# Nanobody design review: Lachnospiraceae cytidylate kinase

The target is cytidylate kinase from Lachnospiraceae.

Target sequence: MEYKVITISRNYGSHGHELAQKLSERLGIPYYDRDFVRKTAAESGFSQELIDEDGEKIKIGTKLIEMLSPASLNSSHDEIFKAQSRVVLELSESPCIIVGRCSNYILREAGIPSFDIYLTADRSWRIDNALNHKVKKEQVTEQYITKKDNERSDYYKLYTGRPMGMASDYTVCLDVGKIGMDRCVDIICNLLK

Starting nanobody, numbered sequentially: QVQLVESVGGLVQPGDSLRLSCAASGPRISLWTMAWFRQVPGKEREFVSHINFLDVAKYADSVEGRFTISRDSAKRTVYLQMNTLAPEDTAAYYCAAARRGRETGRRPGDYDSWGQGTLVTVSS

Nothing here was measured: all structures and effects on binding are a model's predictions.

Round 1. F53W in CDR2 and E103D in CDR3 are together predicted to improve binding. The nanobody's F53 lies against target F81, Y105 and E109, all on helices. Tryptophan keeps those contacts, reaches target S85 and I106, and hydrogen-bonds to E109. Its larger ring, with an NH donor, seems well suited to a hydrophobic patch bordered by an acid. E103 has no stable contact, and D103 only grazes target R108 and R162. The contacts point to W53, although neither replacement is tested alone. Both enter the template, the best design so far.

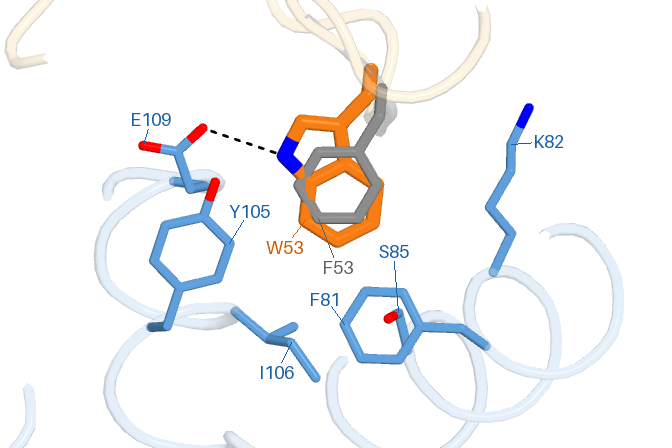
F53W beside target F81, S85, Y105, I106 and E109, with the old side chain gray, the new one orange and the target's residues blue. Each close-up shows one of several predicted models, with close polar atoms joined by dashes; only those that persist from model to model count as bonds in the text.

Round 2. For L31R in CDR1 with D55E in CDR2, the predicted effect is strongly negative. L31 rests on target D78, K82 and Y159. Arginine gives up the latter two while forming a salt bridge with D78 and a hydrogen bond to the backbone of target L158. Position 55, previously free, gains a salt bridge with K82. However, the nanobody shifts, its R28 loses both the D78 salt bridge and the L158 contact, and its W53 leaves target S85 for other contacts. The two arginines may compete for the same acid, so that new charge pairs come at the expense of the existing fit. The template stays.

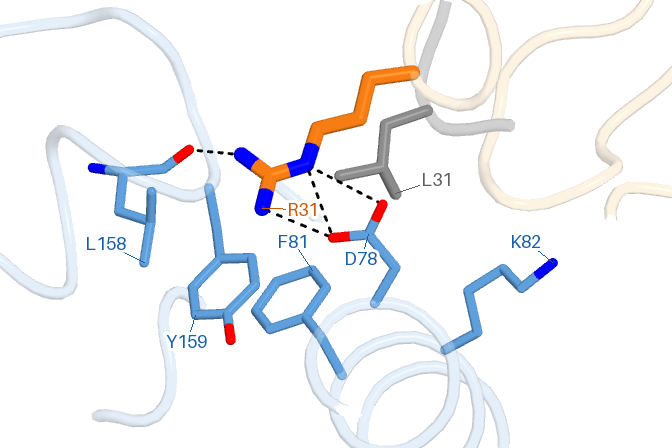
L31R near target D78, K82, L158 and Y159.

Round 3. R28I in CDR1 and R100P in CDR3 give a large predicted loss. R28 touches target N74 and L158 and pairs with the charge of D78, whereas isoleucine merely lies against D78. Proline retains contact with target T160 but drops R100's contact with G161 and its hydrogen bond to the L158 backbone. A new hydrogen bond from the nanobody's S30 to target D78 does not compensate. Each replacement removes a polar interaction, and this round cannot apportion the cost. Neither is kept.

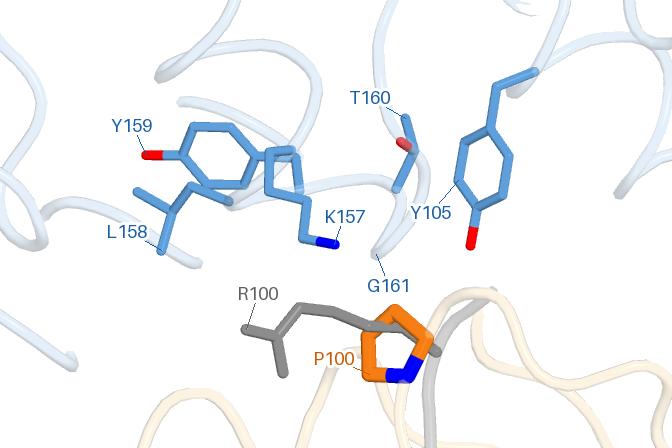
R100P facing target L158, Y159, T160 and G161.

Round 4. With L54T and D55S, both in CDR2, the nanobody is much less likely to bind, by the model. Threonine preserves leucine's contacts with target E109 and A110 and adds a hydrogen bond to the E109 backbone. Position 55 has no lasting contact as either residue. Elsewhere, the nanobody's G101 loses its backbone hydrogen bond to target R162. Leucine's greater hydrophobic bulk may be worth more than the added bond, but these modest changes do not fully explain so large a drop. The template is unchanged.

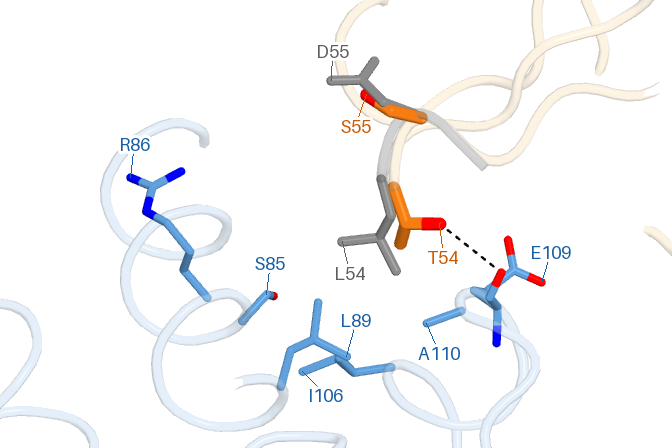
L54T and D55S near target L89, I106, E109 and A110.

Round 5. R100P alone is predicted to stabilize the complex. Arginine's hydrogen bond to the target's L158 backbone disappears, and proline only brushes target Y105, Y159, T160 and G161. The nanobody's R28, however, takes up a hydrogen bond to that same L158 backbone. Proline may also stiffen CDR3 in a useful shape. Since round 3 differs from this design only by R28I, its loss can now be traced to replacing R28. P100 joins the template.

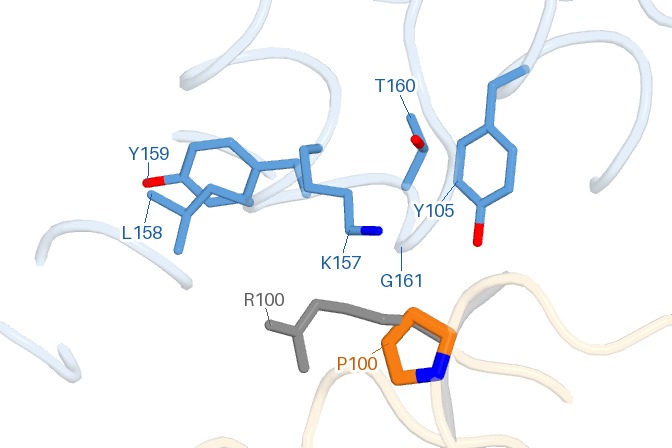
R100P alongside target Y105, L158, Y159, T160 and G161.

Round 6. The CDR1 pair R28K and L31D is predicted to impair binding severely. Lysine retains the positive charge but holds neither target D78 nor L158, and aspartate loses leucine's contacts with target D78, K82 and Y159. The nanobody repositions: its D103 finds a salt bridge with target R162, while its W53 gains a hydrogen bond to Y105 and leaves I106. An acid placed near D78 may be repelled, and lysine lacks arginine's broad, multi-donor tip. Either could release this end of the interface. Both replacements are dropped.

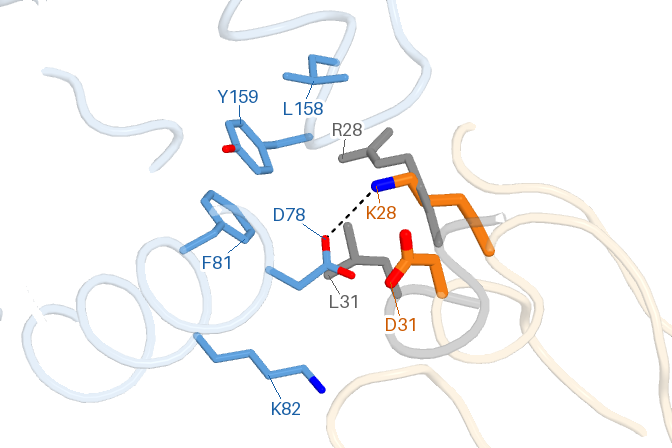
L31D and R28K near target D78, K82, L158 and Y159.

Round 7. N52I in CDR2 brings a large predicted loss. Asparagine hydrogen-bonds to the backbone of target E109. Isoleucine still touches that residue, but its side chain cannot form the bond. With no other contact changing, the likely explanation is that this spot needs a polar partner for the target's backbone, though a branched side chain could also disturb CDR2. The template keeps N52.

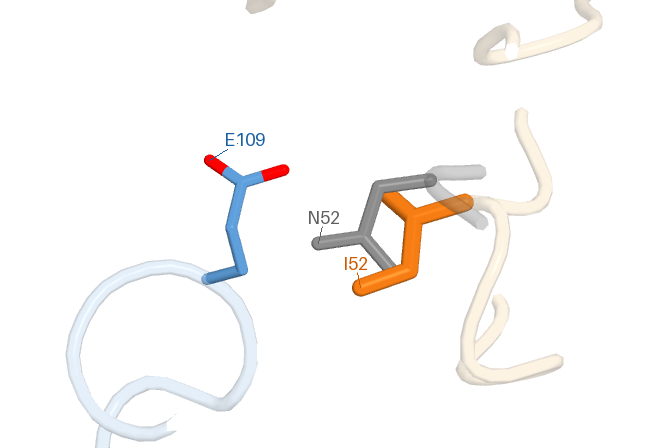
N52I next to target E109.

Round 8. The predicted effect of S30W in CDR1 with P100N in CDR3 is positive. Serine barely reaches target D78, E79 and K82, whereas tryptophan settles against D78, K82 and Y159. Asparagine turns proline's glancing contacts into hydrogen bonds with the backbone of target L158 and Y159, and rests on T160. The neighbors adjust: the nanobody's L31 cedes D78 and K82, and its R28 lies against D78 while releasing its hydrogen bond to L158. A broad ring covering helix surface and a short amide meeting exposed backbone are both plausible contributors, so the credit belongs to the pair. Both are carried into the template.

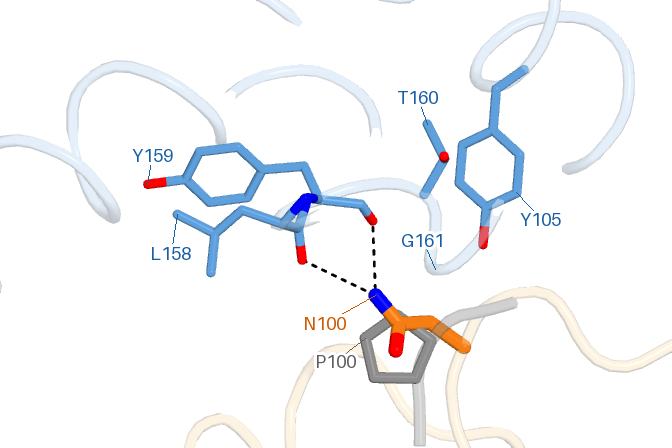
P100N against target L158, Y159 and T160.

Round 9. R28I in CDR1, combined with V56L in CDR2, is predicted to destabilize the complex greatly. Isoleucine again touches target D78 without a salt bridge, and the L158 contact goes. Valine sits on target A110, while the longer leucine only skims E109, A110 and G111. The nanobody's W53 also loses target I106. Given rounds 3 and 5, R28I is the main suspect, although a poorer fit at 56 may add to the cost. The template stands.

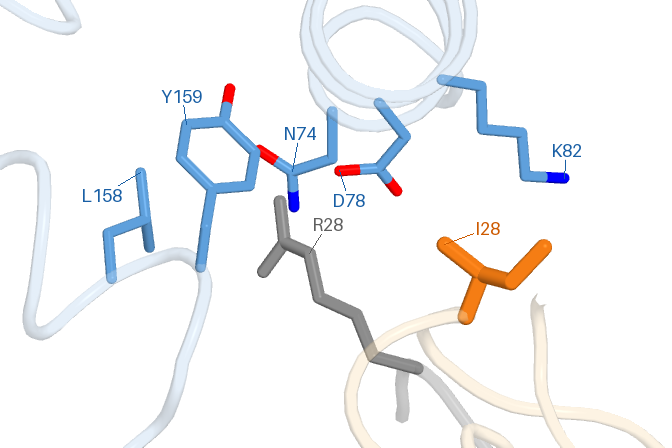
R28I near target N74, D78 and L158.

Round 10. R28T in CDR1 and T104R in CDR3 make the nanobody less likely to bind, by the model. Threonine is short and neutral: it forfeits arginine's contacts with target D78 and L158 and scarcely reaches N74. Position 104 stays out of steady contact before and after, so adding a positive charge there does not restore the missing salt bridge. That bridge is the probable cause of the drop. Neither replacement is retained.

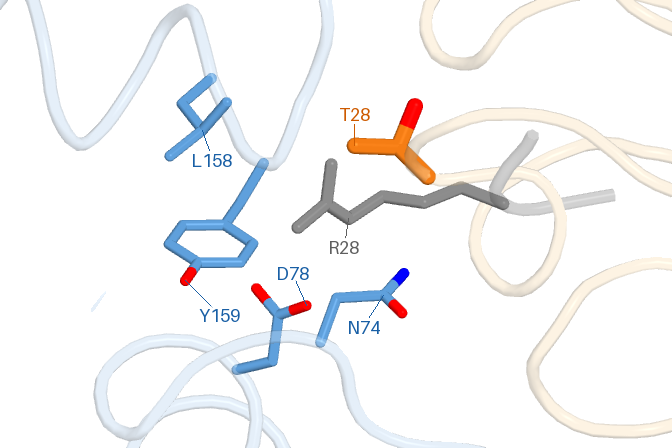
R28T near target N74, D78, L158 and Y159.

Round 11. L31V in CDR1 is predicted to impair binding. In this template, leucine's remaining partner is target Y159, and valine, one carbon shorter, hardly touches it. Nothing else changes at the interface, which suggests that hydrophobic character is insufficient without the length to reach the tyrosine. L31 stays.

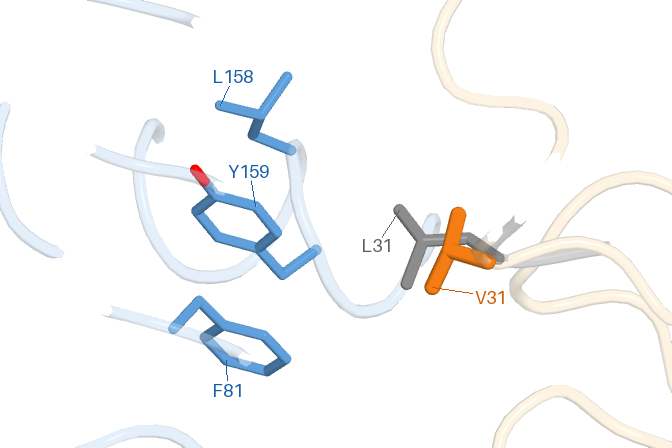
L31V beside target F81, L158 and Y159.

Round 12. For N100P and G101Y in CDR3, the result is a large predicted loss. Proline removes asparagine's hydrogen bonds to the target's L158 and Y159 backbone. Glycine's own backbone bonds to target T160 and R162; tyrosine lies across T160, G161 and R162 but loses those bonds. Proline was acceptable in round 5, so suspicion falls on G101Y, or on stripping both positions of hydrogen bonds at once. Glycine probably lets the two chains approach closely. The template is left as it is.

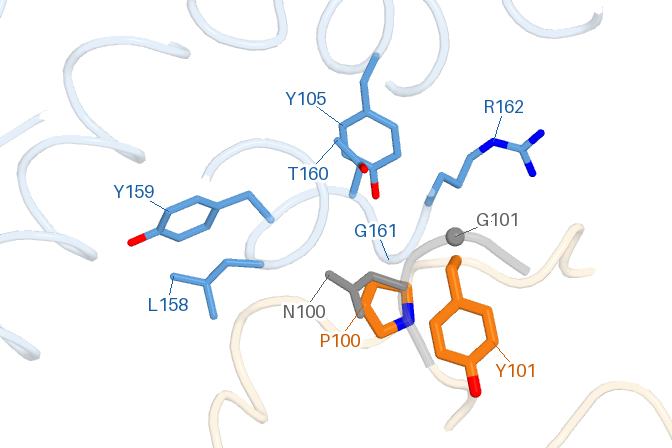
G101Y and N100P along target L158, Y159, T160, G161 and R162.

Round 13. N52R in CDR2 has a negative predicted effect. Arginine trades the hydrogen bond to the backbone of target E109 for a salt bridge with its side chain. Next door, the nanobody's W53 loses its own hydrogen bond to E109 and its contacts with target S85 and I106, although L54 picks up I106. The long side chain seems to compete with tryptophan for the glutamate. As in round 7, the design that gives up asparagine's backbone bond fares worse, and N52 remains.

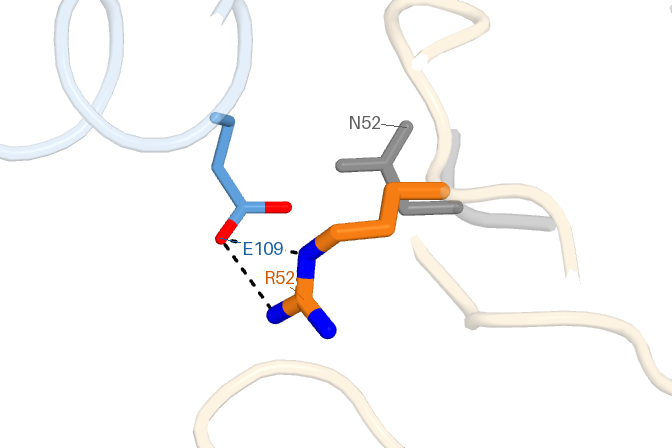
N52R beside target E109.

Round 14. L31M in CDR1 with L54K in CDR2 leaves the nanobody far less likely to bind, by the model. In the template, these leucines cover target Y159 and target E109 and A110, respectively. The variant cannot be placed reliably on the target, so its contacts cannot explain the result. Methionine is the milder change chemically, while lysine brings a charge to a partly hydrophobic surface, but either could be responsible. Both leucines are kept.

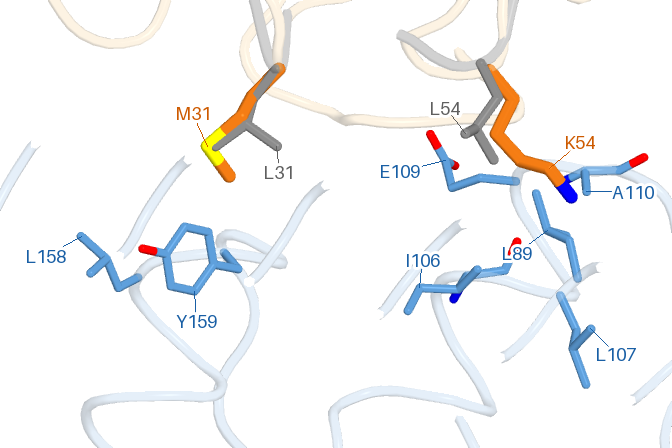
L31M and L54K, laid onto the template's pose, near target I106, E109, A110 and Y159.

Round 15. R28Y in CDR1 and N100T in CDR3 are predicted to destabilize the complex markedly. Tyrosine maintains contact with target L158 but loses D78 and the salt bridge. Threonine makes only light contact with target T160 and G161, without asparagine's backbone hydrogen bonds. The nanobody's W53 gains a hydrogen bond to target Y105, apparently too little to offset polar losses in both loops. The template carries on unchanged.

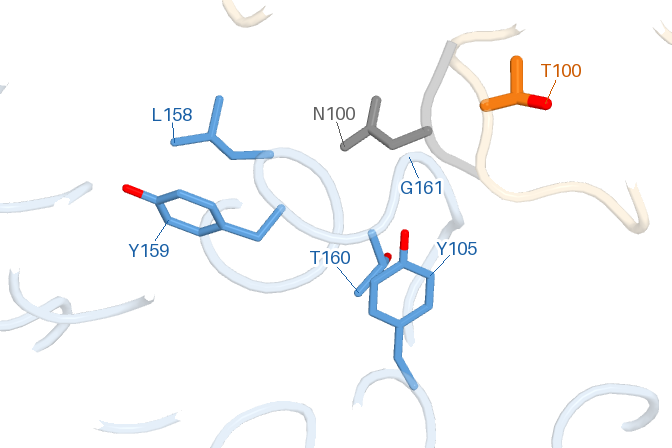
N100T near target L158, Y159, T160 and G161.

Round 16. W30R in CDR1 yields a predicted loss. Arginine abandons tryptophan's contacts with target D78, K82 and Y159 and instead hydrogen-bonds to target S75. The nanobody's L31 regains D78, and its framework S73 bonds to K82, without making up the difference. This suggests that the ring's coverage is valuable, and that a positive charge near D78 does not guarantee a salt bridge. W30 stays.

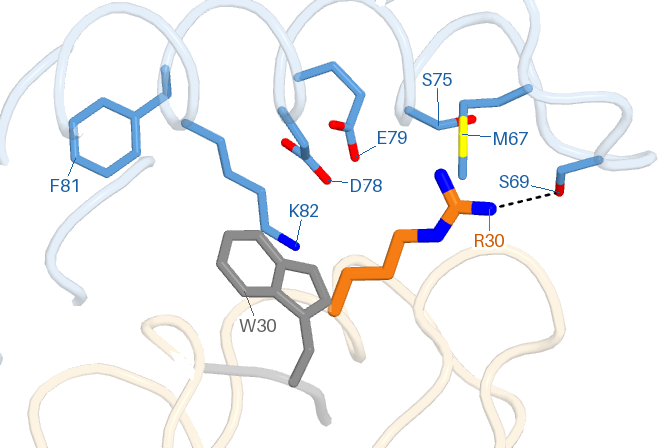
W30R near target S75, D78, F81 and K82.

The best design is the template from round 8. It carries S30W, F53W, R100N and E103D relative to the start, has a confidently modelled interface, and represents a large predicted gain in binding.

Final nanobody: QVQLVESVGGLVQPGDSLRLSCAASGPRIWLWTMAWFRQVPGKEREFVSHINWLDVAKYADSVEGRFTISRDSAKRTVYLQMNTLAPEDTAAYYCAAARNGRDTGRRPGDYDSWGQGTLVTVSS

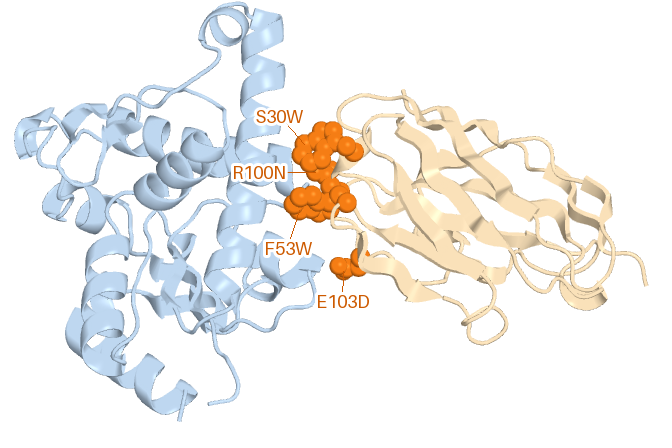
The final complex, with the target pale blue, the nanobody pale orange and the side chains that differ from the start as orange spheres.

The predictions favor a binder that holds three neighboring parts of this target. Around target D78, K82 and Y159, they favor CDR1 with arginine at 28 for the salt bridge, a broad aromatic at 30 and leucine's reach at 31. Every design that replaces R28 fares worse, though always alongside another replacement. On the helical patch of target F81, S85, Y105, I106, E109 and A110, they favor CDR2 with tryptophan at 53 and a short polar asparagine at 52 for the E109 backbone. The case for hydrophobic L54 and V56 rests only on paired replacements. Along target L158 to R162, they favor CDR3 that bonds to the backbone, using asparagine at 100 and glycine at 101, although proline at 100 is also workable.

The model's results argue against losing the D78 salt bridge, shortening L31, putting a hydrophobic side chain at 52 and, less certainly, adding bulk at 101. They also argue against adding charges simply because an opposite charge lies nearby: the new salt bridges at 31, 52 and 55 all come with disruption of existing contacts and weaker predicted binding.